Shaping an antibody against the protease Prp

A proline sits between a tyrosine and a lysine in a loop of Prp, the ribosomal processing cysteine protease of Lactobacillaceae. The site runs from an acidic helix, through this loop, to a strand bearing more lysines. All structures and binding effects described here are computed, not measured.

Target: MIKAIFFQDQNSNFSSFSITGHAESGPYGQDIVCAAVSGLSITIINGLKDIANDNPQVIIDEDNGGLMKVDKLSSQHDTQILLETFYNGIADMAESYPKNLTLKLKTQ

Starting antibody Fv: VH: EVKLEESGGGLVQAGGSMKLSCVASGFTKPVRVMNWVRQSPEKGLEWVAEIVSDPFDTATHYAESVKGRFSISRDDSRSTVYLQMNNLRAEDTGIYYCTRINVRENHYTDYWGQGTSVTVSS VL: DIVLTQSPASLAVSPGQRATISCRPSESIDDGDFIDINWFQQKPGQPPKLLIYAVDDLASGVPARFTGSGSGTDFSLNIHPMEEDDIAMYFCQQTSESPQTFGGGTKLEIK

Co-folded model of the target and the binder:
Amino acid sequence: MIKAIFFQDQNSNFSSFSITGHAESGPYGQDIVCAAVSGLSITIINGLKDIANDNPQVIIDEDNGGLMKVDKLSSQHDTQILLETFYNGIADMAESYPKNLTLKLKTQ
Amino acid sequence: EVKLEESGGGLVQAGGSMKLSCVASGFTKPVRVMNWVRQSPEKGLEWVAEIVSDPFDTATHYAESVKGRFSISRDDSRSTVYLQMNNLRAEDTGIYYCTRINVRENHYTDYWGQGTSVTVSS
Amino acid sequence: DIVLTQSPASLAVSPGQRATISCRPSESIDDGDFIDINWFQQKPGQPPKLLIYAVDDLASGVPARFTGSGSGTDFSLNIHPMEEDDIAMYFCQQTSESPQTFGGGTKLEIK
């Protein structure tokens, strides 16, 4: 099971996200969803750095089923557009594959 | 307008069977995760069963108190979820709600039907 | 199974005052970054209605006088100021561990 958690501040700006379970072995459907989540996540992280010129704190640990934590996301427009795009992509996958991916959103 | 409507409840003798229906209408996308939750004065709110569908297959899960006696199923062509209840007991008496889980937002129950009443007489 | 113990079973509060309802799980609910404790309101003859999810996030359309808090084995719902429209049963729910479970309920009345 892939778990994706997004955090927003009181102004509805994304401040961090966490993804776990994206490196776990599983049934054929699990591997496809894992690959899609991993590819999208890496693409967004690179976009934050290279296109939005943001400097997020990134922790990636592929042991124990995988962990990706991204912190200190700025409220800049370009950063938030990328994160909104990412969140919607994850939400579409969670809606299509509810047995493989769980999505949660928390306001802090 | 989003709506969940339960039907099929009523009075049944212990040991008997009953089939509940839940019709979902007004949803713009397939409803992939549905639950049955029952309510009684003695036990309060109690989760009963879940059905989860995706492009690969369908999974079902049951509360221990109903496992082997109850069966959840769906007919997507009719936008309907069913609960087949067999070997009914007095403790199965209650109001049965079908519920939707919003898998796009925090995996929480965002819609409840009005409920259908089940009374199991001894 | 995680048992959720609500207290008090019944509570009477004067309009404009503060109502506090407790929910205590039988074991700590700690999933690191996310805690699945929810609160529902149920008026007579109606299904439950979601008020609060994830401990303290308001559901859409719920007034800000409802607040949630807590961690571990101690969670609470607070209503301030209390209004006549708030007369209902209140239930907590956990969805952190299977099976999902509900508290026994708290009846809230006008004093």

Numbering is sequential along each chain. Each mutant is built from the incumbent, the best design so far, and compared with it.

Problem: Heavy-chain Asn106, in CDR-H3, hydrogen-bonds to the backbone of target Leu103 and Leu105 and rests against Lys104 and Leu105. What does N106Q do?

Solution: The mutant ranks lower and is dropped. Glutamine still touches Leu105 and reaches target Gln8, but both bonds to the backbone disappear. The extra methylene probably keeps the loop from lying close to the strand.

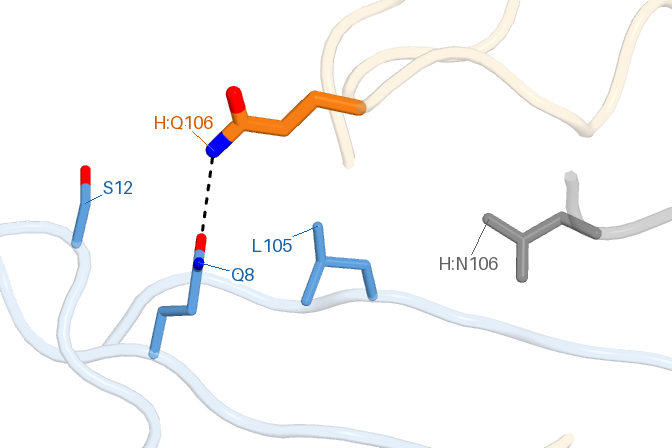
Heavy-chain N106Q overlaid near target Gln8, Ser12 and Leu105, with the old side chain gray, the new orange and the target blue. In every panel, a dashed line is a polar contact in that particular model; the description keeps to bonds found in a majority of the models.

Problem: What if the same heavy-chain asparagine, bonded to the target strand, becomes lysine through N106K?

Solution: This ranks far lower, with no reliable placement on the target, so asparagine stays. Lysine is longer still, and its charge may be repelled by target Lys104.

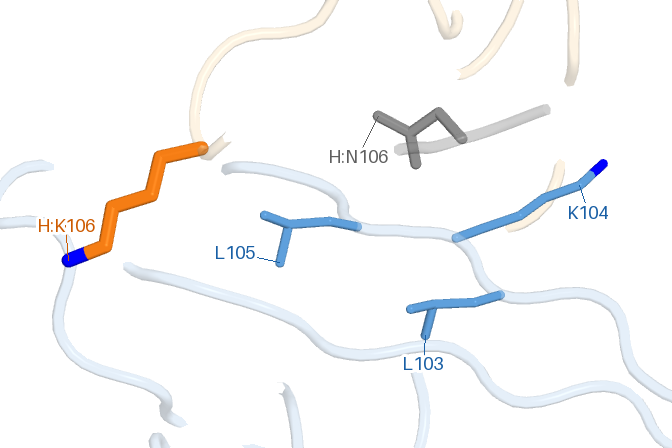
Heavy-chain N106K overlaid beside target Leu103, Lys104 and Leu105.

Problem: Heavy-chain Asp57, in CDR-H2, forms a salt bridge with target Lys99. How does D57F fare?

Solution: It ranks far lower and is discarded. The binding geometry becomes uncertain, plausibly because a bulky, neutral ring cannot replace the lysine's charged partner.

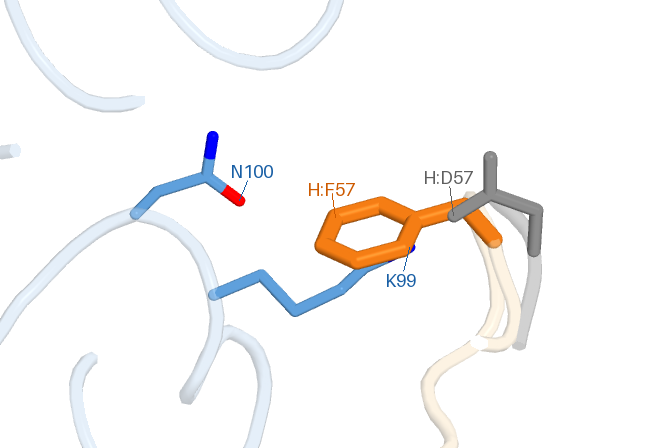
Heavy-chain D57F overlaid near target Lys99 and Asn100.

Problem: Heavy-chain His107, in CDR-H3, only grazes target Thr102, Leu103 and Lys104. What follows from H107D?

Solution: Histidine stays, as the mutant ranks far lower and has no dependable docking. Such light contacts explain little; losing the ring or adding a negative charge may disturb the loop.

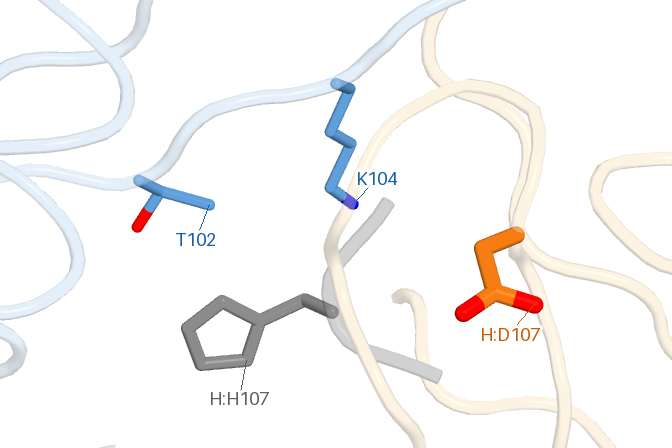
Heavy-chain H107D overlaid near target Thr102 and Lys104.

Problem: Heavy-chain Thr58, in CDR-H2, has no lasting contact with the target. Does T58I matter?

Solution: It ranks far lower and is set aside, its position on the target unresolved. The contacts offer no explanation, though threonine might support the loop carrying heavy-chain Asp57.

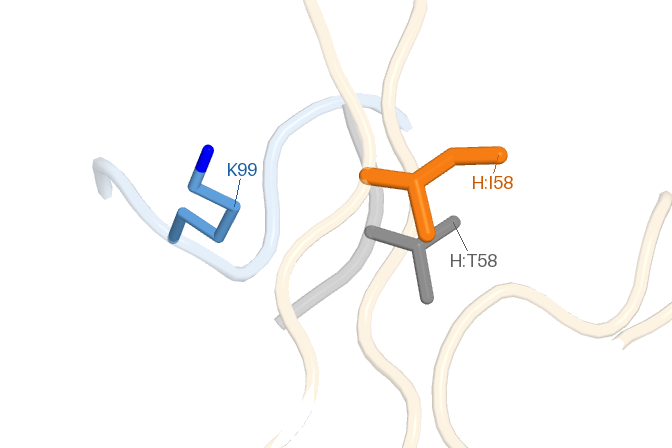
Heavy-chain T58I with target Lys99.

Problem: Light-chain Tyr53, a framework residue, brushes target Leu105. What happens when Y53F removes its hydroxyl?

Solution: The two rank about level, and the incumbent stands. Phenylalanine makes no consistent target contact, while heavy-chain Asp54 comes against target Tyr97. The hydroxyl seems dispensable.

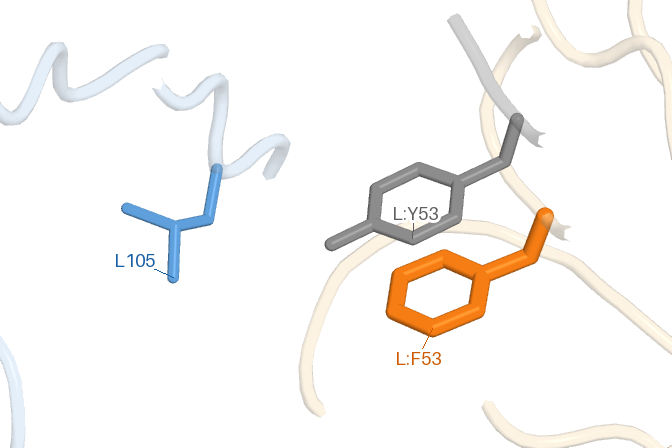
Light-chain Y53F with target Leu105.

Problem: Heavy-chain Arg104, in CDR-H3, lies against the target helix at Ala91 and Glu95 and forms salt bridges with Asp92 and Glu95. How does R104H compare?

Solution: It ranks lower, with its placement in doubt, and arginine remains. Histidine is shorter and mostly neutral, so it probably cannot engage both acids.

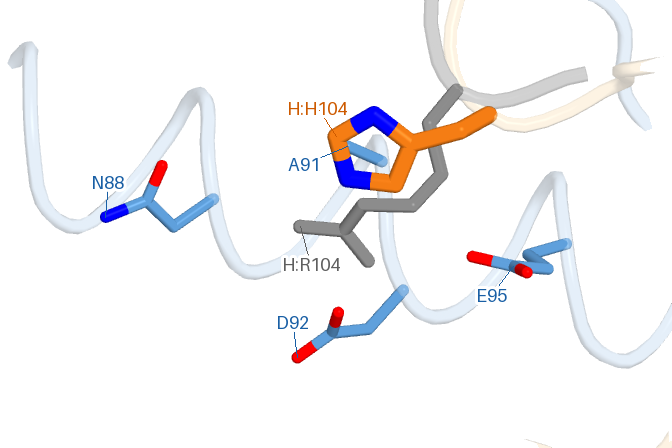
Heavy-chain R104H with target Asn88, Ala91, Asp92 and Glu95.

Problem: Heavy-chain Ser53, in CDR-H2, just skims target Pro98. What comes of S53M?

Solution: Methionine ranks far lower and is rejected. No trustworthy complex emerges, and the contacts do not say why. A long side chain may crowd the antibody's own loops.

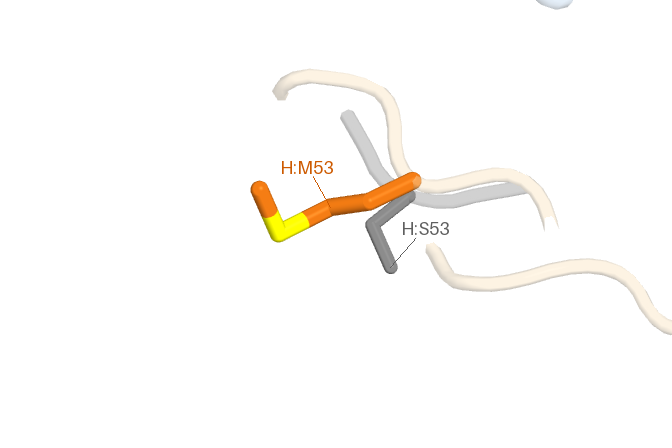
Heavy-chain S53M overlaid, with no target residue close enough to draw.

Problem: Heavy-chain Val103, in CDR-H3, packs against target Glu95 and Pro98. What is the effect of V103T, which swaps a methyl for a hydroxyl?

Solution: The mutant ranks higher and becomes the incumbent. Threonine keeps the Pro98 contact and gives up Glu95. Heavy-chain Glu105 gains a hydrogen bond to target Tyr87, and heavy-chain Asp54 meets target Tyr97. Light-chain Asp33 gains a salt bridge to target Lys106, while light-chain Asp36 and Asp56 lose theirs to Lys104 and Lys106. A polar group may suit this spot near the acidic helix, but the shifts are too scattered to give one cause.

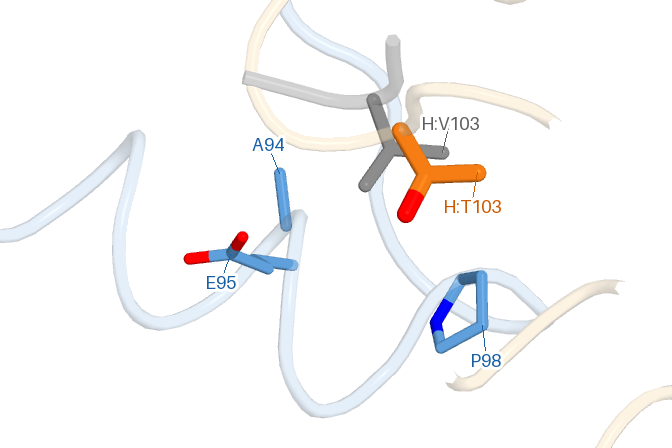
Heavy-chain V103T with target Ala94, Glu95 and Pro98.

Problem: Heavy-chain Phe56, in CDR-H2, covers target Gly29, Ile32 and Tyr97. Where does F56E land?

Solution: About even with the incumbent, so phenylalanine is kept. Glutamate leaves Gly29 and Ile32 but both touches and hydrogen-bonds to Tyr97, which may offset the lost packing.

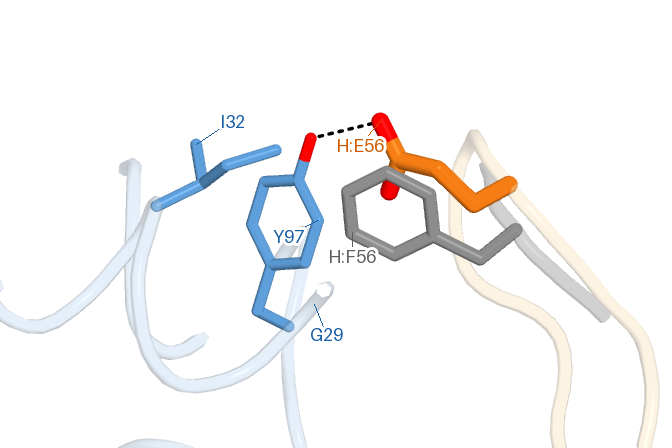
Heavy-chain F56E with target Gly29, Ile32 and Tyr97.

Problem: Heavy-chain Glu105, in CDR-H3, hydrogen-bonds to target Tyr87. What does E105V bring?

Solution: Valine ranks higher and joins V103T in the incumbent. It gives up that bond and nestles against target Leu103 and Lys104. Heavy-chain Val52 also gains contact with target Pro98, and light-chain Asp33 with target Phe7. A compact nonpolar group likely suits the leucine and the lysine's hydrocarbon stem better than an acid does.

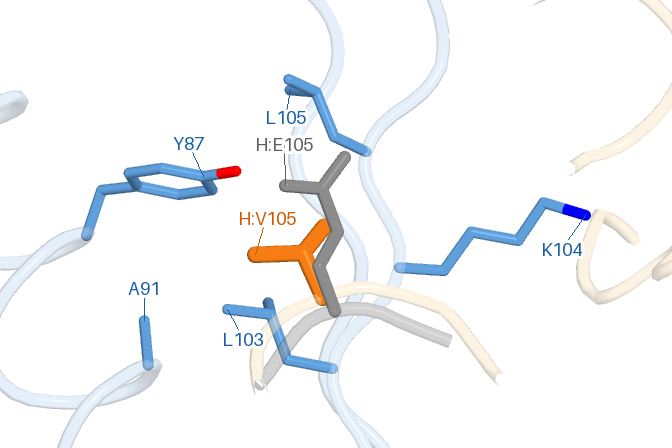
Heavy-chain E105V with target Tyr87, Ala91, Leu103, Lys104 and Leu105.

Problem: Heavy-chain Lys29, in CDR-H1, now forms salt bridges with target Asp92 and Glu95. How does K29R perform?

Solution: The ranking hardly moves, and lysine stays. Arginine preserves both bridges and leans on Glu95, while heavy-chain Arg32 loses contact with target Pro98 and light-chain Asp33 with target Phe7. Either positive side chain appears to serve.

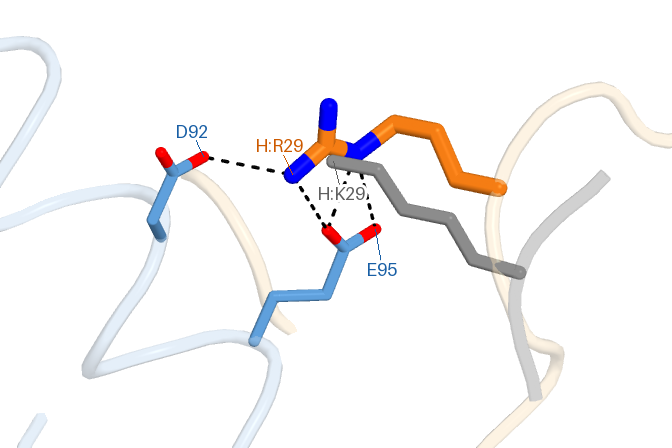
Heavy-chain K29R with target Asp92 and Glu95.

Problem: Heavy-chain His107 now rests on target Thr102. What results from H107Y?

Solution: The mutant ranks much the same and is not adopted. Tyrosine has no persistent target contact, so touching Thr102 seems unimportant. Given the earlier aspartate result, a ring or the absence of negative charge may matter more.

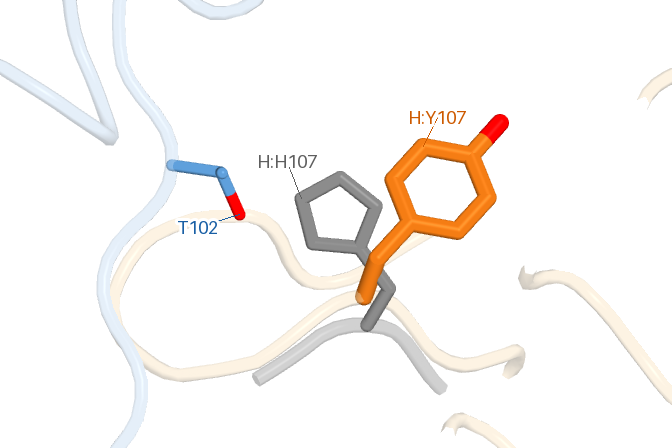
Heavy-chain H107Y with target Thr102.

Problem: Heavy-chain Asn106 now pairs backbone to backbone with target Leu103 and touches Lys104. What about N106S?

Solution: Serine ranks higher and is carried forward. It retains both contacts and adds a hydrogen bond to Lys104. Light-chain Asp56 and Asp57 gain salt bridges to target Lys106, and the backbone of light-chain Ala54 hydrogen-bonds to it, though heavy-chain Val52 leaves target Pro98. Since glutamine and lysine both ranked lower, a short polar side chain probably lets the loop settle against the strand.

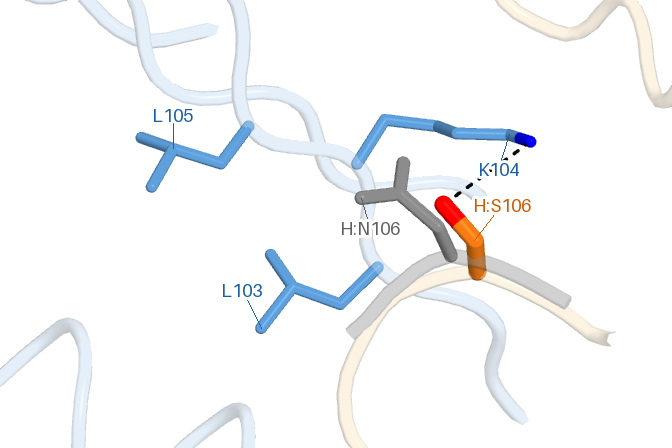
Heavy-chain N106S with target Leu103, Lys104 and Leu105.

The best design overall combines the heavy-chain changes V103T, E105V and N106S. It ranks far higher than the start, and its interface is predicted with confidence.

Final antibody Fv: VH: EVKLEESGGGLVQAGGSMKLSCVASGFTKPVRVMNWVRQSPEKGLEWVAEIVSDPFDTATHYAESVKGRFSISRDDSRSTVYLQMNNLRAEDTGIYYCTRINTRVSHYTDYWGQGTSVTVSS VL: DIVLTQSPASLAVSPGQRATISCRPSESIDDGDFIDINWFQQKPGQPPKLLIYAVDDLASGVPARFTGSGSGTDFSLNIHPMEEDDIAMYFCQQTSESPQTFGGGTKLEIK

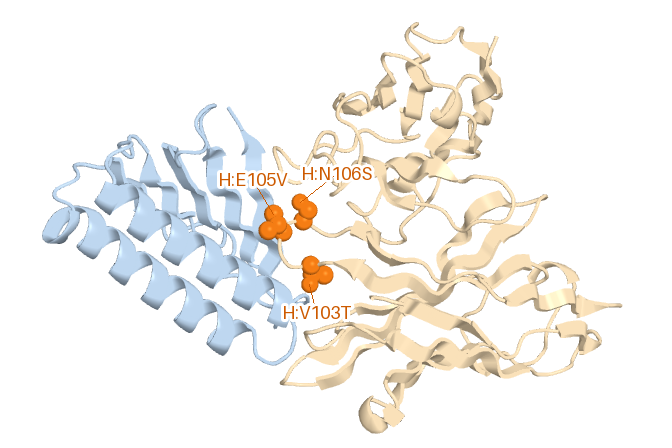
The final complex, with the target pale blue, the antibody pale orange and changed side chains as orange spheres.

The predictions favor a binder that answers this target's charges and fits closely along its strand. Target Asp92 and Glu95 call for arginine at heavy-chain 104 and lysine or arginine at heavy-chain 29. Target Lys99 calls for acids, notably heavy-chain Asp57. Light-chain aspartates meet target Lys3, Lys104 and Lys106, although no mutant tests them.

In CDR-H3, the predictions favor compact side chains at three heavy-chain positions: threonine at 103 against target Pro98, nonpolar valine at 105 against target Leu103, and serine at 106, whose backbone pairs with the strand. Heavy-chain 56 accepts phenylalanine or glutamate beside target Tyr97. They argue against long side chains at heavy-chain 53 and 106, histidine at 104, phenylalanine at 57, isoleucine at 58 and aspartate at 107, even where the original residue scarcely meets the target.